# Mutational analysis of a nanobody designed against avidin

The target was avidin from Alphaproteobacteria.

Target sequence: MKKFLACALFLGAAFVTPAQAQTVRAGTYNVEGTNLDGSAYKGTAKISLTSETTCAIEWKTGSSTSSGICMLYGDSFAAGYVLGKAVGLVVYKVNDDGSLEGAWTISGKDGSGTENLTPQ

Starting nanobody, numbered sequentially along the chain: QVQLQESGGGLVQPGGSLRLSCAASGTILSESTNGWYRQAPGKERELVASITSSGMKMYAESVEGRFTISRDNVKNTLYLQMNSLKPEDTAMYYCRDLKTESWGQGTQVTVSS

Predicted starting complex, target first:
Amino acid sequence: MKKFLACALFLGAAFVTPAQAQTVRAGTYNVEGTNLDGSAYKGTAKISLTSETTCAIEWKTGSSTSSGICMLYGDSFAAGYVLGKAVGLVVYKVNDDGSLEGAWTISGKDGSGTENLTPQ
Amino acid sequence: QVQLQESGGGLVQPGGSLRLSCAASGTILSESTNGWYRQAPGKERELVASITSSGMKMYAESVEGRFTISRDNVKNTLYLQMNSLKPEDTAMYYCRDLKTESWGQGTQVTVSS
């Protein structure tokens, strides 16, 4: 088939695909994060839709579990969670491949950790 | 007066595809979050997919990878591309505009051999 012989110049250009809108997918994610002290943690998280803009999220990291609610508004995706008596917040950047890059904080402590979610 | 009109439903074999449309008047869809819901007989209405004003999307786990929500802001129309359809996708499909809390009348999707 004829076409690719003439496309040598064509293949020299960067291939630009149409932009995909960022998507927050329901389902299970692998978790990789860092604690406030810099130590690493791993686990899973599950996101379940509850409305057009809200969801429930549950983390299992080590022997710990925590749960929260999440919200998508405009281009922002954030979750609030409860761990014992502490209240926490995480904000995620939604990547084109469906991964979520997050930073979190928790009441009673200074600073922030990181948390990345990768769809299973 | 806000009106949402769904179309594109029908009878399709398992593995087939359909594209649903929801044309809106009396509101601008891109100024709000919009969603597709479905309701099968004897079941509660459930969210299928949503798209925010900025174009960020969410999908129910049951349709992930098979359905795609999109919006044409020029035509003021919301779409649902449904691929790899299964019998359990059989339902009445409704669009919703969150700002106006409006629903369409629905379009029937039936997946059967």
């Amino acid at each position: 088939m004829k076409k690719f012989l003439a496309c040598a110049l064509f293949l020299g250009a960067a291939f630009v695909t149409p932009a995909q809108a960022q998507t927050v997918r329901a389902g299970t994610y692998n978790v990789e994060g860092t604690n406030l002290d810099g130590s690493a943690y791993k686990g899973t998280a599950k996101i379940s839709l509850t409305s057009e803009t809200t969801c429930a999220i549950e983390w299992k990291t080590g022997s710990s579990t925590s749960s929260g609610i999440c919200m998508l508004y405009g281009d922002s995706f954030a979750a609030g969670y409860v761990l014992g008596k502490a209240v926490g917040l995480v904000v995620y950047k939604v990547n084109d491949d469906g991964s979520l890059e997050g930073a979190w904080t928790i009441s009673g402590k200074d600073g922030s950790g990181t948390e990345n979610l990768t769809p299973q | 007066q806000v009106q949402l009109q769904e179309s594109g439903g029908g009878l399709v074999q398992p593995g087939g595809s359909l594209r649903l449309s929801c044309a809106a008047s009396g509101t601008i869809l891109s100024e709000s979050t919009n969603g597709w819901y479905r309701q099968a007989p004897g079941k509660e209405r459930e969210l299928v997919a949503s798209i925010t004003s900025s174009g960020m999307k969410m999908y129910a786990e049951s349709v992930e990878g098979r359905f795609t929500i999109s919006r044409d802001n020029v035509k003021n129309t919301l779409y649902l591309q449904m691929n790899s359809l299964k019998p359990e996708d059989t339902a009445m499909y409704y669009c919703r505009d969150l700002k106006t809390e409006s629903w369409g009348q629905g379009t029937q999707v039936t997946v059967s051999s």

All structures and binding effects described here were computed rather than measured, and experiments might give different results.

## 1. S53D+Y59M

The starting design, the initial template, received two mutations in CDR2. Ser53 had only grazed target Gly74, while Tyr59 had rested against target Thr23 and formed a main-chain hydrogen bond with Ala26.

Predicted affinity increased greatly, and the mutant became the template. Asp53 remained peripheral, whereas Met59 made main-chain hydrogen bonds with both Val24 and Ala26 of the target. Binder Met58 also reached target Cys55, although some contacts elsewhere were lost. Better backbone pairing may explain the gain, but neither mutation was tested alone.

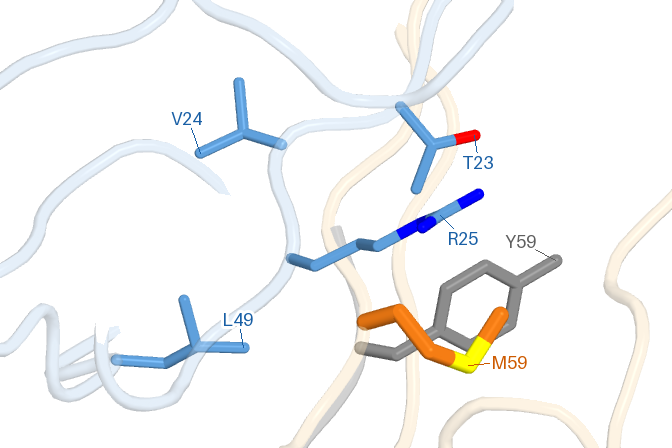
Y59M is shown near target Thr23, Val24, Arg25 and Leu49, with the old side chain gray, the new one orange and target residues blue. Here and below, any dashes link polar atoms that lie close in one sampled model; the discussion ignores those that don't recur across predictions.

## 2. T33L

In CDR1, Thr33, which lay against target Thr53, was replaced by leucine.

The mutation was predicted to be very harmful and was discarded. Leu33 touched both Glu52 and Thr53 of the target, so lost contact did not explain the result. The site may suit a small polar side chain better than a larger hydrophobic one.

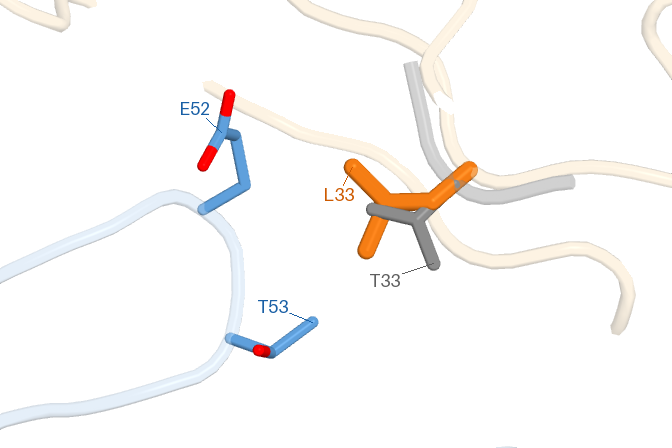
T33L is shown beside target Glu52 and Thr53.

## 3. K57L+M58I

This mutant altered adjacent CDR2 residues. Lys57 had contacted target Ala21 and Thr23 and paired its backbone with Gln22 and Val24. Met58 had nestled among target Val24, Leu49, Thr53, Cys55 and Leu72.

Predicted affinity was much lower, and the template was retained. Leu57 preserved the lysine's contacts, but Ile58 no longer reached target Val24 or Cys55. A β-branched side chain may fit this largely hydrophobic patch less well than flexible methionine, although K57L could also have contributed.

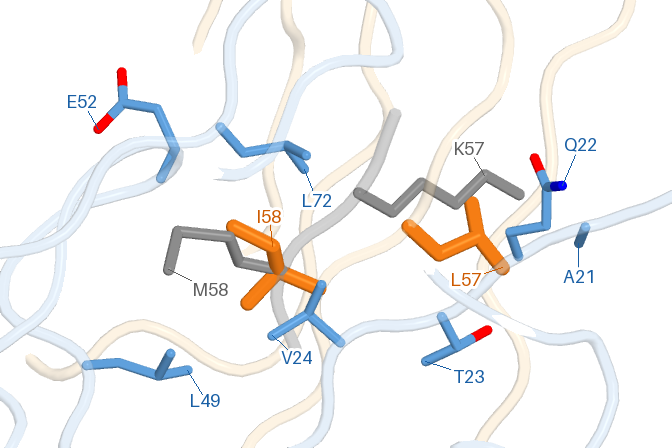
K57L+M58I is shown with target residues including Ala21, Thr23, Val24, Leu49 and Leu72.

## 4. M58W

Binder Met58, seated in the patch around target Val24, Leu49 and Leu72, was changed on its own to tryptophan.

Predicted affinity decreased sharply, leaving the template in place. Trp58 kept the methionine's partners and added target Glu52, Thr54 and Phe77, while binder Leu47 lost contact with target Ser51. The rigid indole probably crowded the site, so that touching more of the target did not mean fitting it better.

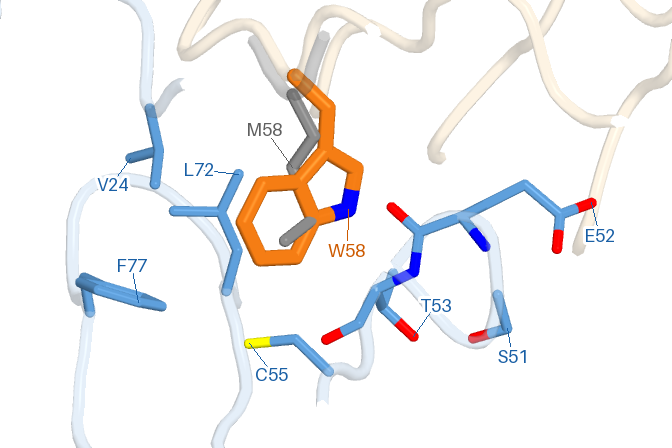
M58W is shown among target residues including Val24, Glu52, Cys55, Leu72 and Phe77.

## 5. D53E+K57Y

Both mutations fell in CDR2, where Asp53 had skimmed target Gly74 and Lys57 had lain along the target segment from Ala21 to Val24.

The pair was predicted to be harmful and was not kept. Glu53 made only marginal contact with target Tyr73. Tyr57 retained the backbone pairing but exchanged target Ala21 for Gln20. New hydrogen bonds linked binder Tyr37 to target Glu52 and binder Ile69 to target Gln20, so the contacts offered no clear reason for the loss.

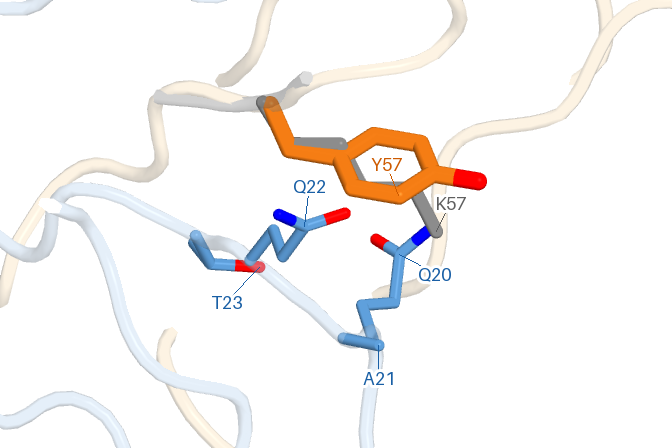
K57Y is shown beside target Gln20, Ala21, Gln22 and Thr23.

## 6. K57Q+E101K

Lys57 in CDR2, which touched target Ala21 and Thr23, became glutamine. Glu101 in CDR3, which had no persistent target contact, became lysine.

Predicted affinity was higher, and both mutations were carried forward. Gln57 made the same contacts as lysine, and Lys101 found no stable partner. Elsewhere, binder Thr33 met target Glu52, binder Tyr37 bonded to that residue's backbone, and binder Thr52 settled against target Gly74, while binder Met58 lost target Val24. The benefit may have been indirect and could not be assigned to either mutation.

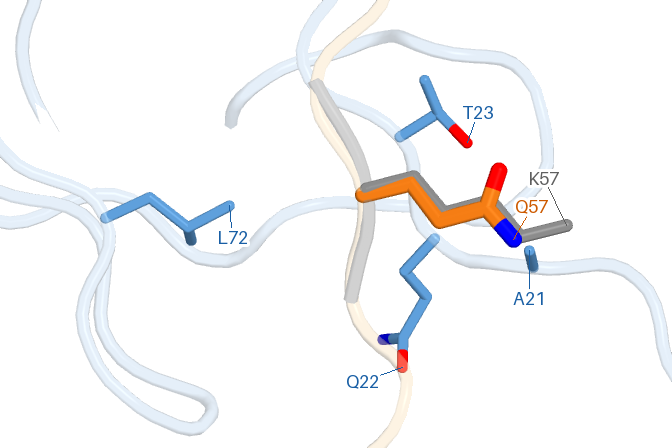
K57Q is shown with target Ala21, Gln22, Thr23 and Leu72.

## 7. M58R+L98Q

Two hydrophobic binder residues were made polar. Met58 in CDR2 had contacted target Leu49, Glu52, Thr53 and Leu72, and Leu98 in CDR3 had leaned on target Glu52.

A large decrease in predicted affinity followed, and the template stood. The mutant could not be placed reliably on the target. Burying arginine's charge beside the target leucines was a plausible cause, though L98Q was not assessed separately.

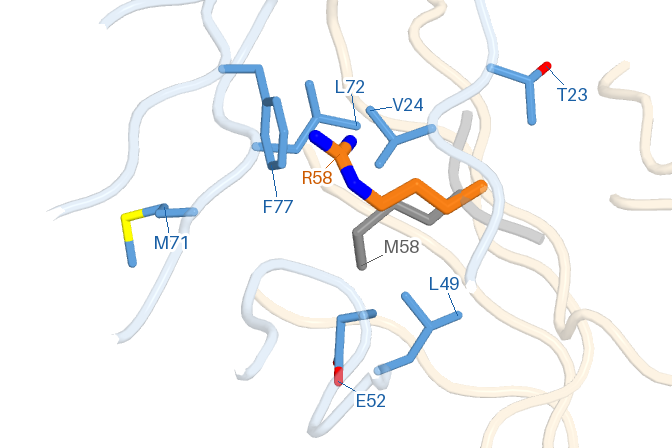
M58R is overlaid on the template's pose, near target residues including Val24, Leu49, Glu52 and Leu72.

## 8. T33R+T52Y

Thr33 in CDR1 had touched target Glu52 and Thr53. Thr52 in CDR2 had sat against target Leu72 and Gly74, hydrogen-bonding to the glycine's backbone.

Replacing them with arginine and tyrosine was predicted to be very harmful, and neither change was kept. The binding geometry was too uncertain to assign contacts. Either large side chain may have obstructed a close approach that threonine allowed.

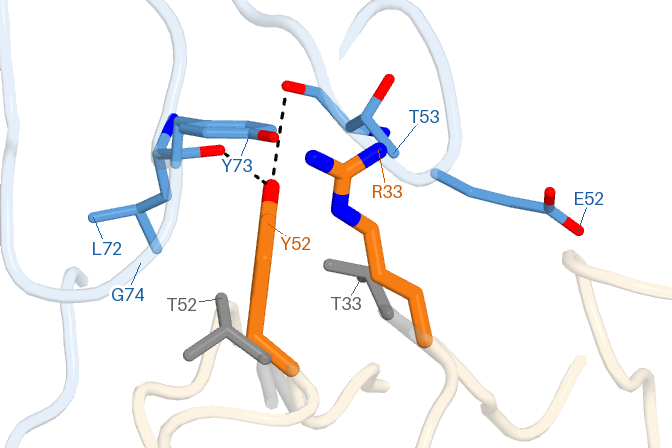
T33R+T52Y is shown with target Glu52, Thr53, Leu72, Tyr73 and Gly74.

## 9. S50R

Arginine replaced Ser50 in CDR2, which had pressed against target Glu52 and hydrogen-bonded to its backbone.

Predicted affinity was far lower, so the template was retained. No dependable model of the complex emerged. Although arginine can pair with glutamate, it was probably too long to reproduce serine's close interaction with the main chain.

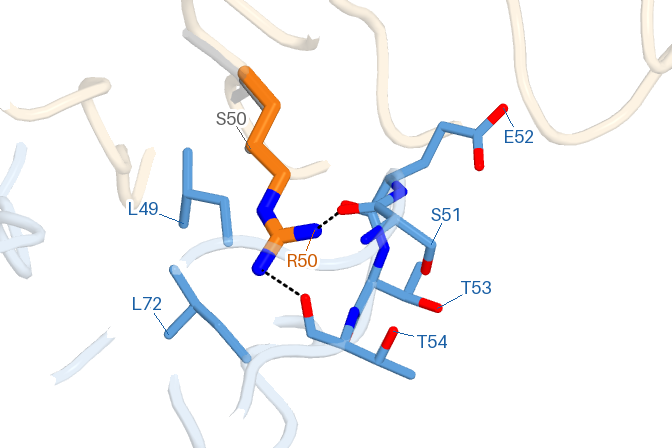
S50R is shown near target residues including Leu49, Ser51, Glu52 and Thr53.

## 10. T52W+S54H

Aromatic side chains replaced Thr52 and Ser54 in CDR2. Both residues had hydrogen-bonded to the backbone of target Gly74, and the threonine had also touched target Leu72.

Predicted affinity decreased steeply, and the mutant was set aside. Its position on the target was unresolved. The loop at target Gly74 may favor small hydroxyl-bearing partners, but the separate cost of each mutation remained unknown.

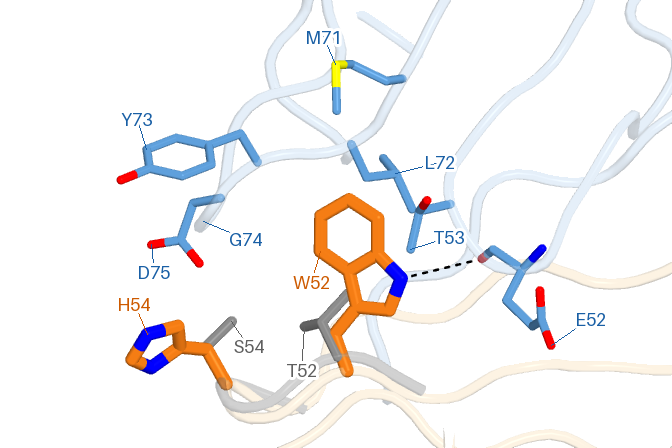
T52W+S54H is shown with target residues including Leu72, Tyr73, Gly74 and Asp75.

## 11. S50A

This mutation removed only the hydroxyl through which binder Ser50 bonded to the backbone of target Glu52.

It was predicted to be very harmful and was not adopted. Ala50 still touched the glutamate, but the hydrogen bond was gone. Together with S50R, this suggested that the position needed both a compact side chain and a well-placed polar group.

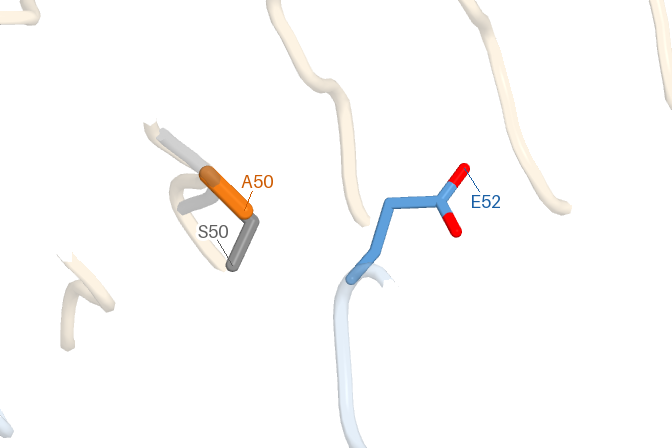
S50A is shown beside target Glu52.

## 12. Q57K+M59Y

Two CDR2 positions reverted to their starting residues. Gln57 had touched target Ala21 and Thr23, and Met59 had paired its backbone with target Val24 and Ala26.

Predicted affinity was much lower, and the template was unchanged. Lys57 kept its main-chain bonds but lost target Thr23, while Tyr59 contacted that threonine and lacked the methionine's backbone pairing. This agreed with the interpretation of mutant 1, although position 59 was again not varied alone.

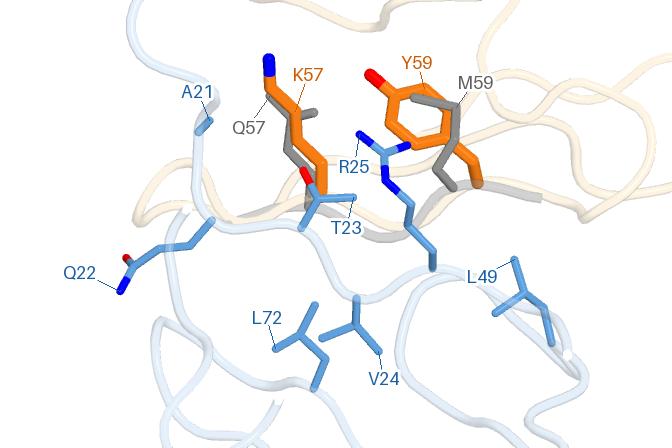
Q57K+M59Y is shown along target Ala21, Gln22, Thr23, Val24 and Arg25.

## 13. R96Y

Arg96 in CDR3, which formed a salt bridge with target Glu52, was changed to tyrosine.

The mutation was predicted to be helpful and entered the template. Tyr96 lay against target Glu52, while binder Leu98 lost its close contact with that residue. The salt bridge thus appeared dispensable. With binder Tyr37 already hydrogen-bonding to the glutamate, an aromatic ring may have covered it at a lower desolvation cost than arginine.

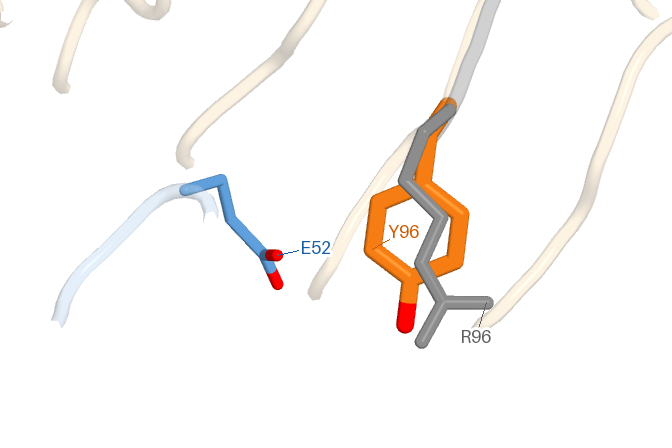
R96Y is shown beside target Glu52.

## 14. T52D+Q57E

Two acidic residues were introduced into CDR2. Thr52 had contacted target Leu72 and bonded to the Gly74 backbone, and Gln57 had run alongside target Ala21 to Val24.

Predicted affinity decreased greatly, and both mutations were dropped. Glu57 added a hydrogen bond to target Thr23, but Asp52 scarcely reached target Gly74, and binder Ser54 lost its bond to that glycine. Disruption at this loop was the likelier cause, perhaps because a carboxylate cannot donate a hydrogen bond as threonine can.

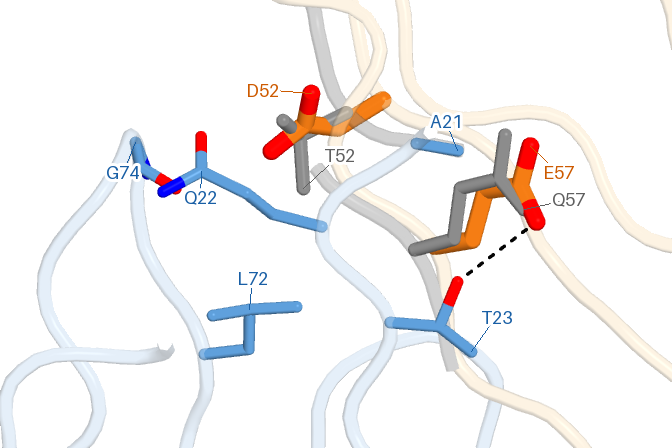
T52D+Q57E is shown with target Ala21, Gln22, Thr23, Leu72 and Gly74.

## 15. M56Q+Q57H

In CDR2, Met56 had lain among target Gln22, Leu72, Asp75 and Val94, and Gln57 against target Ala21 and Thr23.

With glutamine and histidine in their places, predicted affinity was lower, and the template was kept. His57 preserved the existing contacts. Gln56 gained a hydrogen bond to target Gln22 but lost Val94, suggesting that the polar interaction did not repay the lost hydrophobic contact. An effect of the histidine could not be excluded.

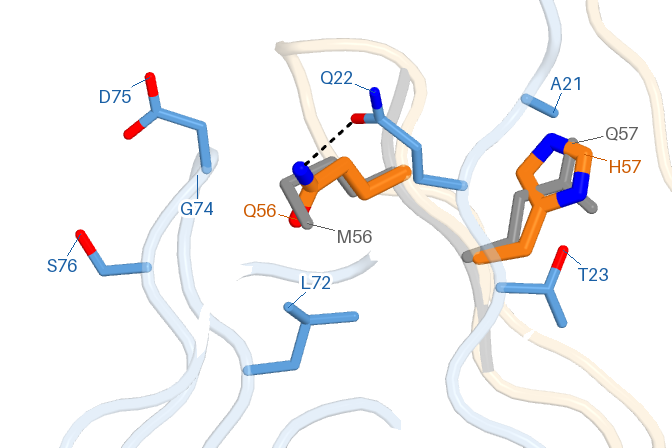
M56Q+Q57H is shown with target residues including Gln22, Thr23, Leu72 and Asp75.

## 16. D53K+L98I

Both mutated residues lay at the margin of the interface. Asp53 in CDR2 had brushed target Gly74, and Leu98 in CDR3 had lightly touched target Glu52, Thr53 and Tyr73.

The combination was predicted to be very harmful and was discarded. Lys53 had no lasting contact, and Ile98 rested on target Glu52. Despite gains at binder Gln57 and Met58, binder Thr52 lost both its packing and its hydrogen bond with target Gly74. One or both mutations may have disturbed CDR2 indirectly.

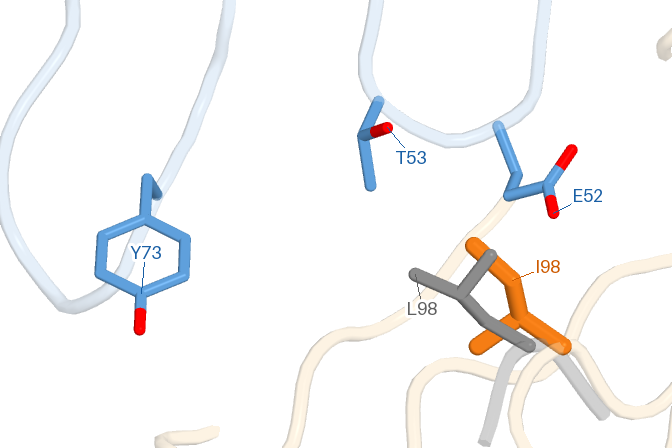
L98I is shown near target Glu52, Thr53 and Tyr73.

## 17. S54T+M58H

Within CDR2, Ser54 had bonded to the backbones of target Gly74 and Asp75, and Met58 had contacted target Leu49, Thr53, Cys55 and Leu72.

The double mutant had far lower predicted affinity and did not replace the template. Its contacts could not be modelled with confidence. A polar imidazole may have suited the hydrophobic patch poorly, and the added methyl group at binder position 54 may also have interfered.

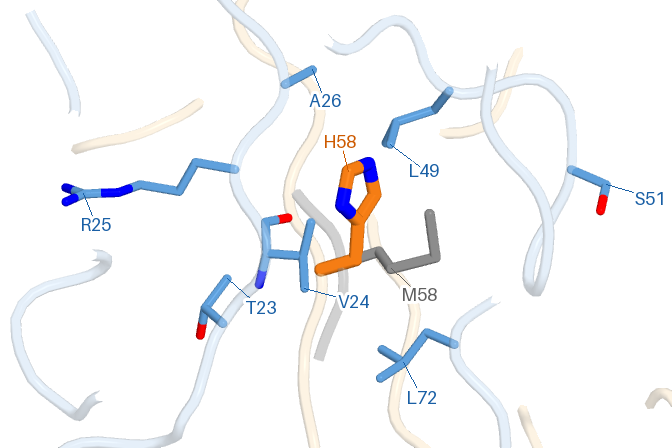
M58H is overlaid on the template's pose, near target residues including Val24, Ala26, Leu49 and Leu72.

## 18. D53T

Binder Asp53, in glancing contact with target Gly74, was changed to threonine.

The mutation was predicted to be harmless but offered no clear gain, so the template kept aspartate. The threonine was equally peripheral, and binder Ser54 gained contact with target Asp75. A negative charge at binder position 53 therefore seemed unnecessary.

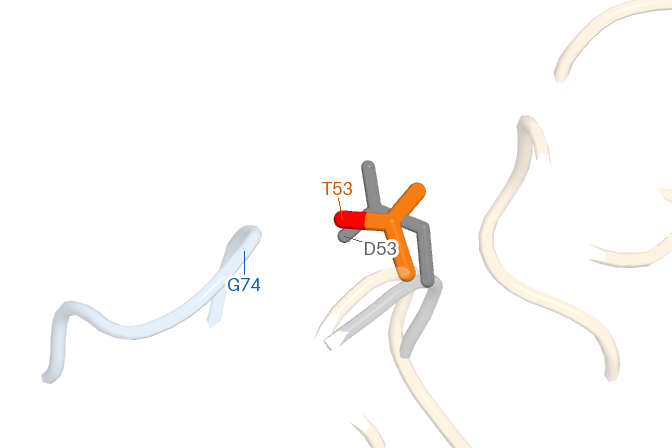
D53T is shown beside target Gly74.

## 19. Q57A+M58S

Two CDR2 side chains were shortened. Gln57 had touched target Ala21 and Thr23, and Met58 had covered target Leu49, Thr53, Cys55 and Leu72.

Predicted affinity decreased, and the template was retained. Ala57 kept its backbone pairing but lost target Ala21, Ser58 reached only target Leu49, and binder Ser54 lost its bond to target Gly74. An underfilled hydrophobic patch probably contributed. The penalty was milder than for the other mutants at position 58, so a gap may have been better tolerated than an ill-fitting side chain.

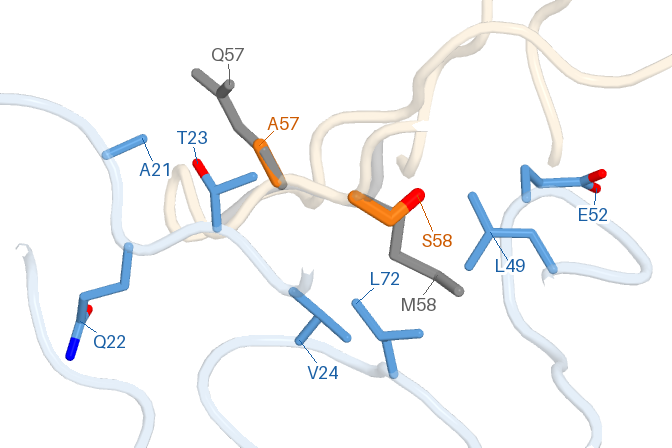
Q57A+M58S is shown with target residues including Ala21, Thr23, Leu49 and Leu72.

## Final design and target preferences

The best design was mutant 13, which carried S53D+K57Q+Y59M+R96Y+E101K and had much higher predicted affinity than the starting nanobody.

Final sequence: QVQLQESGGGLVQPGGSLRLSCAASGTILSESTNGWYRQAPGKERELVASITDSGMQMMAESVEGRFTISRDNVKNTLYLQMNSLKPEDTAMYYCYDLKTKSWGQGTQVTVSS

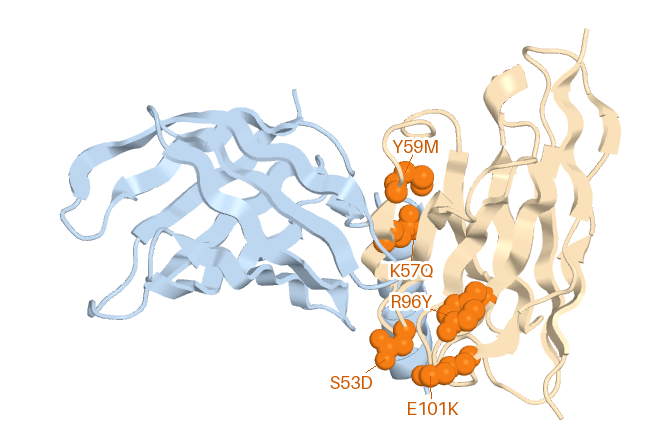
The final complex is shown with the target pale blue, the binder pale orange and the side chains that differ from the start as orange spheres.

The predictions favored an interface carried mainly by CDR2. Binder Gln57 and Met59 paired their backbones with target Gln22, Val24 and Ala26, although neither side chain's contribution was isolated. Flexible, hydrophobic methionines were preferred at binder positions 56 and 58, against the target surface that included Leu49, Leu72 and Val94. Framework residues Tyr37, Leu47, Glu61 and Glu64 added contacts, the last a salt bridge with target Arg25, but were never varied.

Small hydroxyl-bearing residues were favored against the target loops: binder Thr33 and Ser50 at target Glu52, and binder Thr52 and Ser54 at target Gly74. The evidence for a hydroxyl was clearest at Ser50. At binder position 96, tyrosine lying against target Glu52 was preferred to a salt-bridging arginine, while position 53 accepted aspartate or threonine.

The predictions argued against enlarging the small loop-facing residues, removing the Ser50 hydroxyl, or placing bulky, branched, charged or very short side chains at binder position 58, though much of this evidence came from double mutants. Overall, they favored close fit and intact hydrogen bonds to the target backbone over additional contacts.